Target, a DUF4258 domain-containing protein from Chloroflexota: MSLRDIQERIQTNNYCLTRHALEECRARQIRLQDVKDAVSNGKVIETHVDDWGFDCFLVAGERFKGDVIHVACKIVEDVLQINMVYYPHPHLWEIDRKRKKR

Starting binder, an antibody Fv: VH: QVQLVESGPEMRKPGESLKISCKTSGYFGFFFSFAWVRQLPGKGLQWMGIIYRVDGETRYHPSVQGHVTMSTDSSLTTAYLQWSSLKASDTGIYYCARNSSLDRERSLFRSWGQGTLVTVSS VL: DIQLTQSPDSLAVSLGERATINCKSSQSLFDSIYNKNLLAWYQHKSGQPPKLLFFWASKRESGVSDRFSGSGSGTDFTLTIDNLQAEDVALYYCQHFLSLPANFGQGTKLEIK

Computed backbone of the complex, before any changes:
Amino acid sequence: MSLRDIQERIQTNNYCLTRHALEECRARQIRLQDVKDAVSNGKVIETHVDDWGFDCFLVAGERFKGDVIHVACKIVEDVLQINMVYYPHPHLWEIDRKRKKR
Amino acid sequence: QVQLVESGPEMRKPGESLKISCKTSGYFGFFFSFAWVRQLPGKGLQWMGIIYRVDGETRYHPSVQGHVTMSTDSSLTTAYLQWSSLKASDTGIYYCARNSSLDRERSLFRSWGQGTLVTVSS
Amino acid sequence: DIQLTQSPDSLAVSLGERATINCKSSQSLFDSIYNKNLLAWYQHKSGQPPKLLFFWASKRESGVSDRFSGSGSGTDFTLTIDNLQAEDVALYYCQHFLSLPANFGQGTKLEIK
């Protein structure tokens, strides 16, 4: 599963936002189109398989130049489920990158 | 490979404070949560609550709300369970567990710490 | 809050026989988004942490013997242990993961008769 597969589901309207993701968007004044734009111009910065066996993705993208958001999502029954939308915390992803290790 | 290592056994008197820890090793995803599950003497397993790594949000079982505090360290690799004032009824075994589902309300436990025995007696 | 009630509270079963443990939920555990029943089973042996046996009611966790099986849907679930072995002596718990608090059943103690 690749970024193209995620973007295709956005383009074909084969996605949903969880209640938590919608609440995060509302709280941060992030519009649905902003999420779609960030996924369309973004990149997958992390992948893993969750405890339930679903492929999970962390997408970093811009709503507009210089305004980076993270979109956490997974594929459930061929539908892209958007679970979290947030502004990156200072160094959180840097901590994860160090722990991911090669 | 992810391991959860809890702090060692503790003995305390009622009214004393205590902070026990659960340290992770290895990589286990960008979104995970720490849950605490206890077993009191003669009782079954009880889900106590969960703390989400990404934002520090906590959810407590009503029976421990206001009695315990969950937190993490700044590196987000160690979870803590803390009492400001222990009761004798807190005696039991405390397990930390990990959940890596992005669904914040769906808490399944594949990985567990070895358990911390907490004894509270006069 | 969703409550889980296990039956029996304890049972003794002869080696090589079948043990059956039931779990009843106060409400349906079916989740239409995942198309699954969000129930898990755990084995808890003295001196060890709990061990996940099944999730989605019937999905066996890696490394769990095929003598174990999980079944059921909605509000009624069953853990079955065939050809009981001495190492199966433990406490067994069902647990839902549909919502918070993610409550466990009260537990079932399994002994050799």

The site is a face of β-strands carrying Leu58, Ala72, Lys74 and Asn83, bordered by a loop with Asp51 and Trp52 and a helix with Arg19, His20 and Glu24. CDR-H1 and CDR-H3 lie against the strands, while CDR-H3 and the light chain meet around Trp52. Binder residues are marked VH or VL and numbered sequentially along each chain; unmarked residues are the target's. All structures and binding changes described here are computed, not measured.

Predicted binding after VH p.Phe32Val is essentially unchanged. Neither side chain at this CDR-H1 position holds a steady contact with the target, which probably explains the tolerance. The starting binder remains the working design.

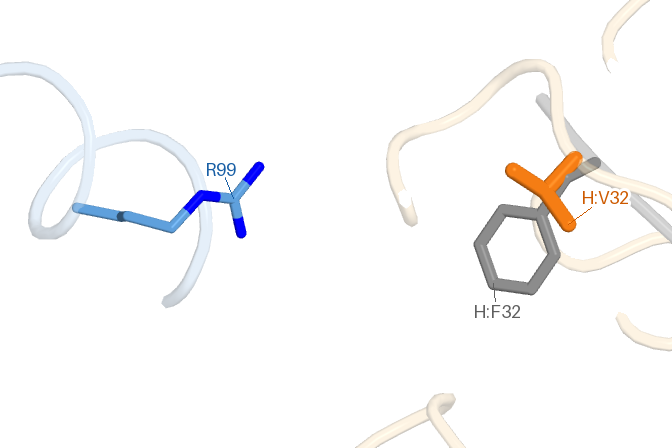
VH p.Phe32Val beside Arg99, with the old side chain gray, the new one orange and target residues blue, as in all close-ups. The close-ups each come from a single predicted structure, whose polar contacts are dashed; the discussion ignores those that don't recur across predictions.

VH p.Asp103Tyr weakens predicted binding. The CDR-H3 aspartate forms a salt bridge with Lys74 and a hydrogen bond to Asn83. Tyrosine packs against Thr18, Lys74 and Asn83 and hydrogen-bonds to Gln81 and Asn83, but it is uncharged. The broader contact apparently fails to repay the lost ion pair, and the aspartate stays.

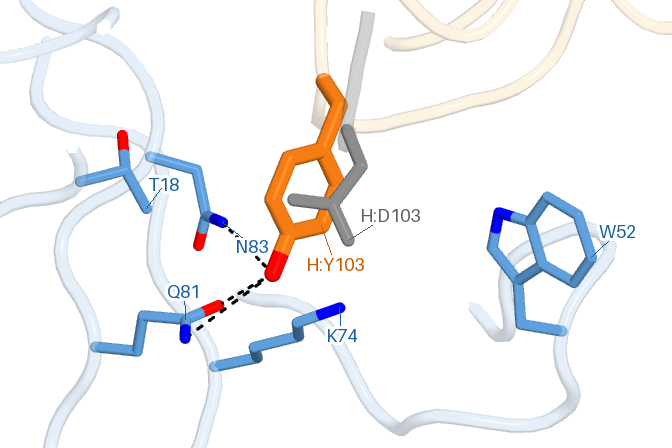
VH p.Asp103Tyr with Thr18, Trp52, Lys74, Gln81 and Asn83.

With VH p.Ser101Ala, computed affinity roughly matches that of the working design. This CDR-H3 serine only grazes Asp50, Trp52 and Lys74, and alanine only grazes Met84. The hydroxyl seems to contribute little, and the substitution is not kept.

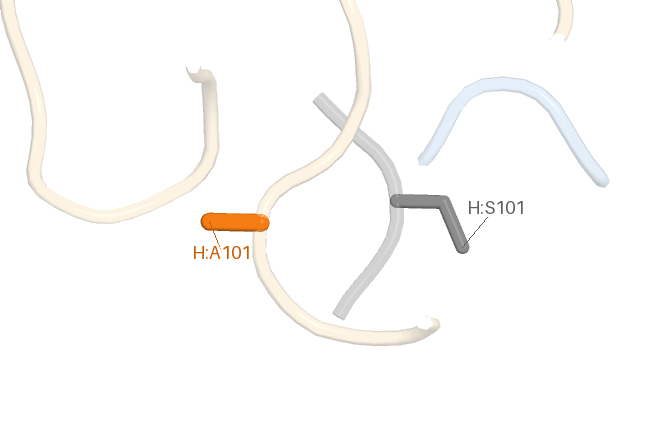
VH p.Ser101Ala, with the old binder overlaid on the new pose and no target residue near enough to draw.

Once VH p.Arg104Thr is introduced, the modelled interaction persists much as before. Both residues rest against His20, suggesting that this CDR-H3 contact needs neither a long side chain nor a positive charge. The working design keeps arginine.

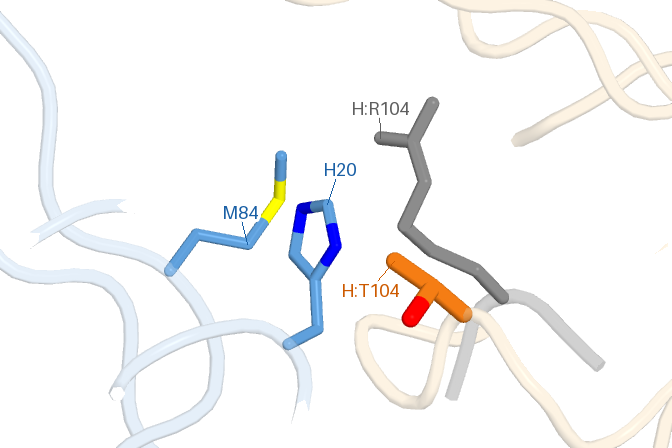
VH p.Arg104Thr with His20 and Met84.

The variant VH p.Phe30Ile is predicted to be about affinity-neutral. In CDR-H1, phenylalanine lies against Glu46 and Leu58, whereas isoleucine reaches only Leu58. Preserving the hydrophobic contact may be enough, but there is no gain to carry forward.

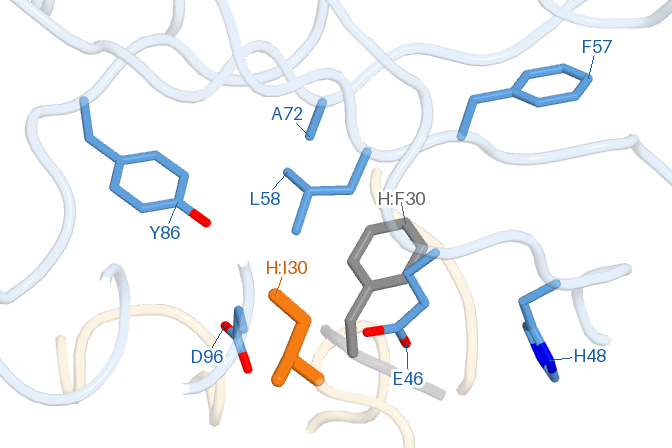
VH p.Phe30Ile with Glu46, His48, Phe57, Leu58, Ala72, Tyr86 and Asp96.

The binder bearing VL p.Ile33Leu + p.Tyr34Lys is expected to engage the target far less tightly than the working design. In CDR-L1, the isoleucine is peripheral, but the tyrosine packs against Trp52, Phe54, Lys74 and Val76 and hydrogen-bonds to Lys74. The variant has no reliable modelled placement, so its contacts cannot be read. Trading an aromatic ring for a positive charge near Lys74 is a plausible cause, though untested alone. Both substitutions are dropped.

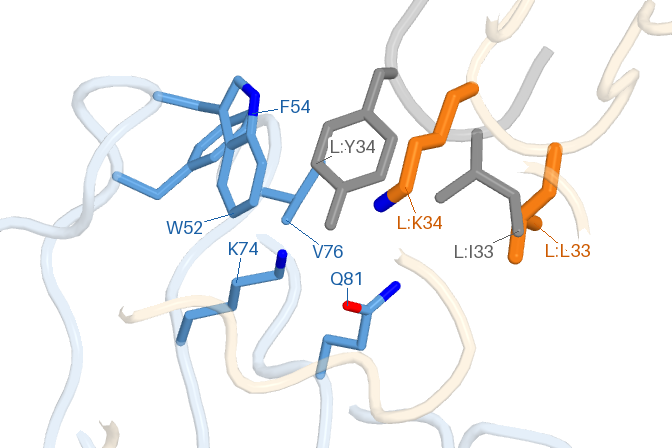
VL p.Ile33Leu + p.Tyr34Lys with Trp52, Phe54, Lys74, Val76 and Gln81.

After VH p.Ser100His + p.Leu102Asp, predicted binding is reduced. The CDR-H3 serine hydrogen-bonds to Asp51; histidine retains backbone bonding there and adds packing against His48. The leucine sits among Cys56, Ala72, Cys73, Lys74 and Asn83. Its replacement gains a salt bridge to Lys74 and a hydrogen bond to Asn83, but leaves both cysteines and brings negative charge near Asp50. A carboxylate may suit this partly nonpolar patch poorly, although the histidine could share the blame. Neither is retained.

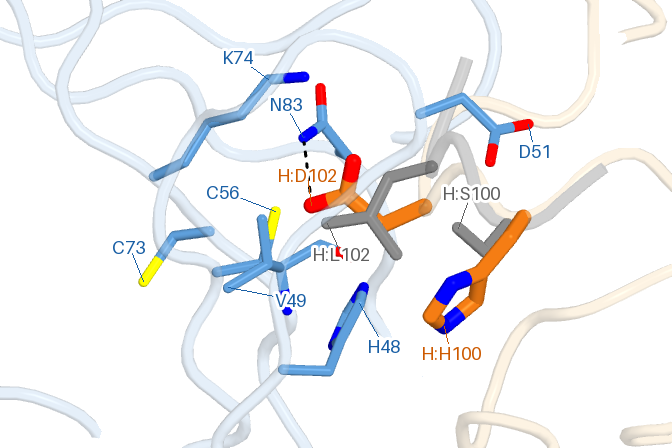
VH p.Ser100His + p.Leu102Asp with His48, Val49, Asp51, Cys56, Cys73, Lys74 and Asn83.

VL p.Ile33Ala strengthens predicted binding. Isoleucine brushes Val76, Glu77 and Gln81, and alanine brushes only Val76 and Glu77. Next door, VL Tyr34 gains a hydrogen bond to Gln81, so the smaller side chain may give the tyrosine room to settle. This variant becomes the working design.

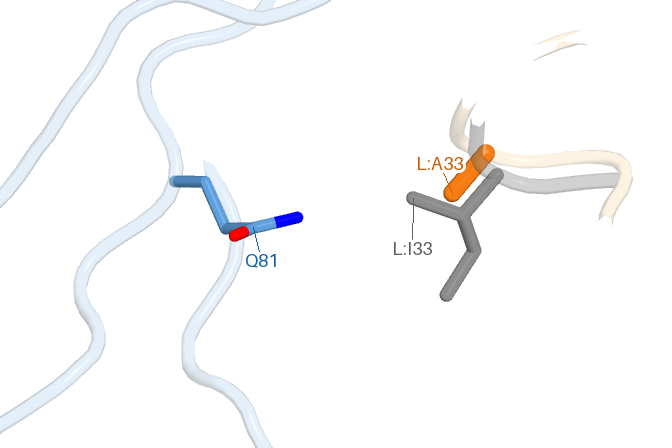
VL p.Ile33Ala beside Gln81.

With VH p.Arg106Phe, computed affinity rises above that of the working design. Both CDR-H3 residues pack against Trp52, but a phenyl ring may complement the indole at a lower cost in desolvation and flexibility. VL Phe55 also joins Trp52 as VL Tyr34 leaves it. The gain comes despite the loss of the salt bridge from VH Glu105 to Arg19 and a hydrogen bond from VH Arg104 to His20. The phenylalanine is carried forward.

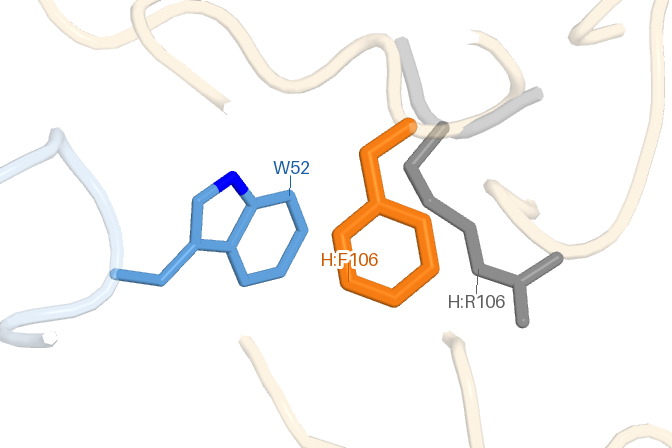
VH p.Arg106Phe beside Trp52.

Once VH p.Arg53Tyr + p.Leu108Pro is introduced, the modelled interaction weakens sharply. The CDR-H2 arginine pairs with Asp96, albeit near the like-charged Arg99; tyrosine instead rests on Leu92. In CDR-H3, proline still contacts Trp52 as leucine does, but the binder shifts on the target. The lost salt bridge, a constrained loop backbone or both could be responsible, and the pair is set aside.

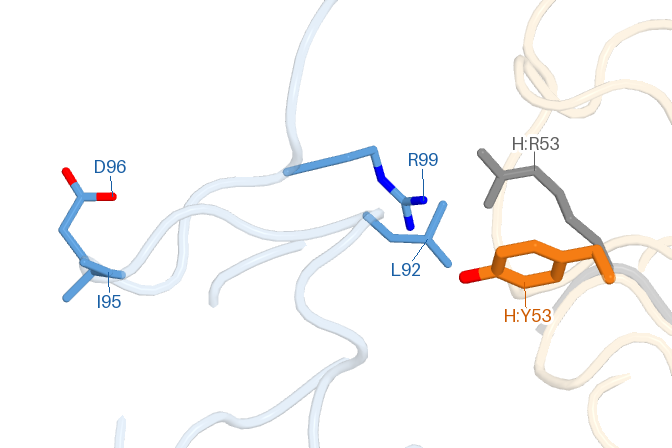
VH p.Arg53Tyr with Leu92, Ile95, Asp96 and Arg99.

The combination VH p.Ser100Asp + VL p.Phe97Met is predicted to be strongly affinity-reducing. Aspartate keeps the serine's hydrogen bonds to His48 and Asp51, but places a negative charge beside Asp51. In CDR-L3, methionine maintains the contact with Trp52 without an aromatic ring. VH Arg53 also loses its salt bridge to Asp96. Repulsion at the acidic loop is a reasonable suspect, though it is not isolated. Neither substitution is adopted.

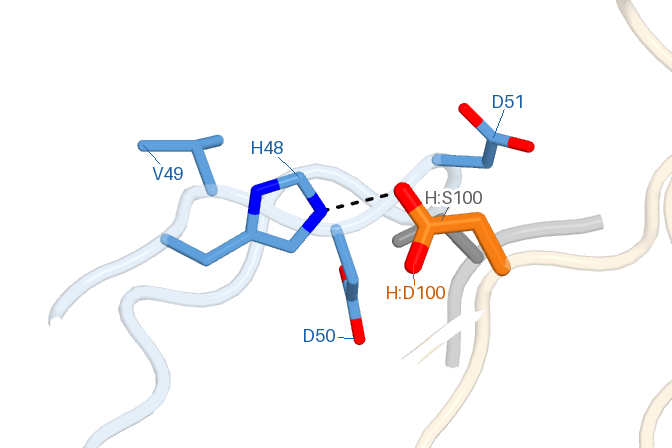
VH p.Ser100Asp with His48, Val49, Asp50 and Asp51.

The binder bearing VH p.Phe30Trp + p.Ser101Lys is expected to hold the target much less tightly than the working design. The phenylalanine now lies against Glu46, Leu58, Leu92 and Asp96, while the serine makes only glancing contact. No dependable pose emerges for the variant. Both positions tolerate a smaller residue, so crowding at either is possible, as is repulsion between the new lysine and Lys74. The working design stands.

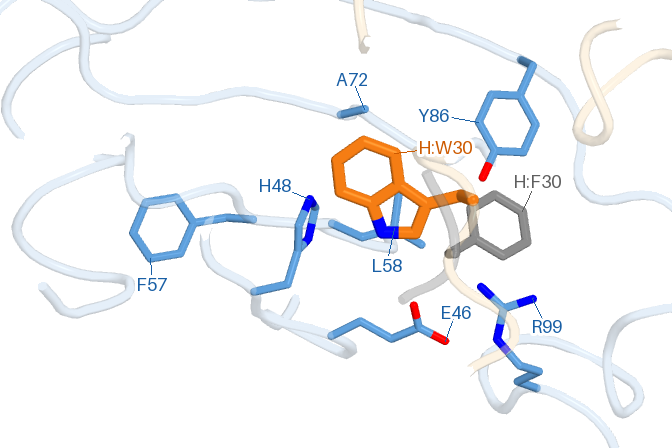
VH p.Phe30Trp with Glu46, His48, Phe57, Leu58, Ala72, Tyr86 and Arg99.

Predicted binding after VH p.Arg110Trp stays about level. The CDR-H3 arginine forms a salt bridge with Asp51 and a hydrogen bond to its backbone. Tryptophan gives these up and packs against Asp51 and Trp52. Aromatic contact may offset the lost polar bonds, but with no net benefit the arginine stays.

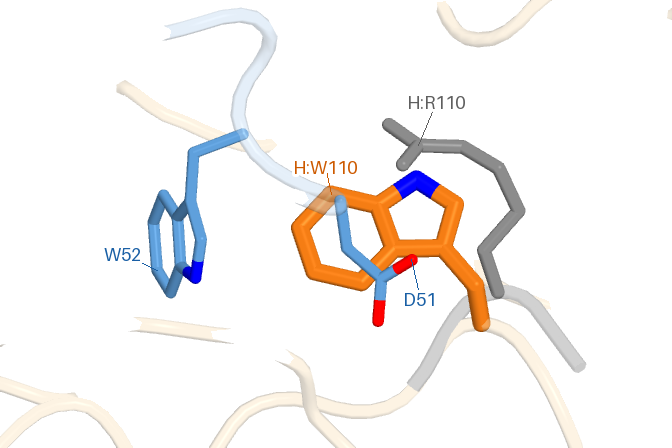
VH p.Arg110Trp with Asp51 and Trp52.

VH p.Asp103Asn + VL p.Phe97Trp greatly weakens predicted binding. Asparagine hydrogen-bonds to Lys74 and Asn83 but cannot reproduce the salt bridge. The larger CDR-L3 ring loses steady contact with the target, and VH Phe106 also leaves Trp52. The result echoes the cost of tyrosine at VH 103, although disturbed packing around Trp52 may matter as much. Both substitutions are discarded.

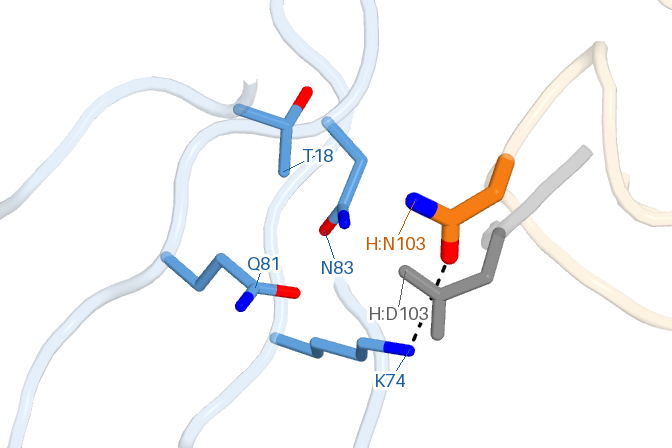
VH p.Asp103Asn with Thr18, Lys74, Gln81 and Asn83.

With VH p.Val54Asp + p.Leu108Ile, computed affinity exceeds that of the working design. The CDR-H2 valine rests on Tyr86, whereas aspartate lies against Met84, near the like-charged Glu24, which offers no obvious explanation for the gain. Isoleucine preserves the leucine's contact with Trp52. Elsewhere, VH Arg110 reaches Trp52, VH Arg104 regains its hydrogen bond to His20, and VL Asn35 meets Glu77, while VH Tyr27 loses its hold on Glu46, Arg99 and Lys100. Neither substitution can be credited alone, and both are kept.

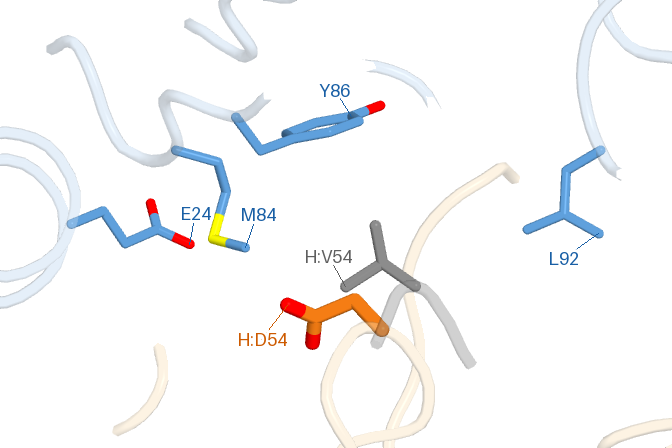
VH p.Val54Asp with Glu24, Met84, Tyr86 and Leu92.

The best design overall combines VH p.Val54Asp + p.Arg106Phe + p.Leu108Ile with VL p.Ile33Ala. It is predicted to bind far better than the starting binder, and its interface is modelled with confidence.

Final binder: VH: QVQLVESGPEMRKPGESLKISCKTSGYFGFFFSFAWVRQLPGKGLQWMGIIYRDDGETRYHPSVQGHVTMSTDSSLTTAYLQWSSLKASDTGIYYCARNSSLDREFSIFRSWGQGTLVTVSS VL: DIQLTQSPDSLAVSLGERATINCKSSQSLFDSAYNKNLLAWYQHKSGQPPKLLFFWASKRESGVSDRFSGSGSGTDFTLTIDNLQAEDVALYYCQHFLSLPANFGQGTKLEIK

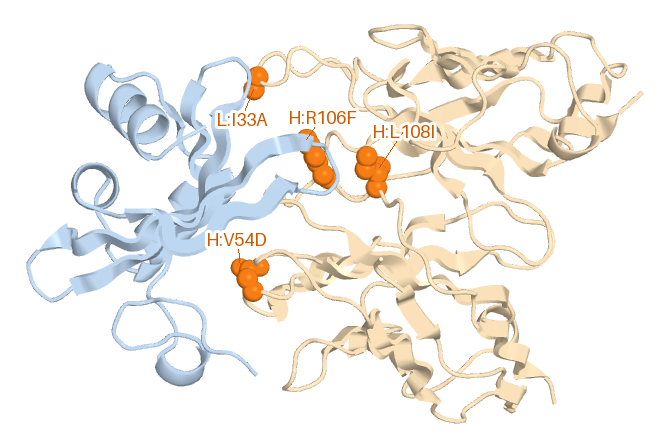
The final complex, with the target pale blue, the binder pale orange and the side chains that differ from the start as orange spheres.

For this target, the predictions favor hydrophobic cover of the strands with a well-placed charge beside it. VH Phe30, Phe31 and Leu102 cover the surface around Cys56, Leu58 and Ala72, with isoleucine an acceptable alternative at VH 30. Lys74 is best met by an acid at VH 103 and by VL Tyr34, whose neighbor at VL 33 does better as a small residue.

Trp52 appears to favor nonpolar surroundings, supplied in the final model by VH Ile108, VL Leu52 and VL Phe55, while VL Trp56 covers Phe54. Phenylalanine is preferred over arginine at VH 106, although its own contact with Trp52 does not persist in that model. At Asp51, a small neutral VH Ser100 provides hydrogen bonding, and VH 110 can be arginine or tryptophan.

The clearest thing to avoid is replacing the acid at VH 103 with a neutral residue. Evidence from paired substitutions also cautions, less firmly, against acids at VH 100 or 102, lysine at VL 34 or VH 101, extra bulk at VH 30, tyrosine at VH 53, proline at VH 108, and replacing VL Phe97.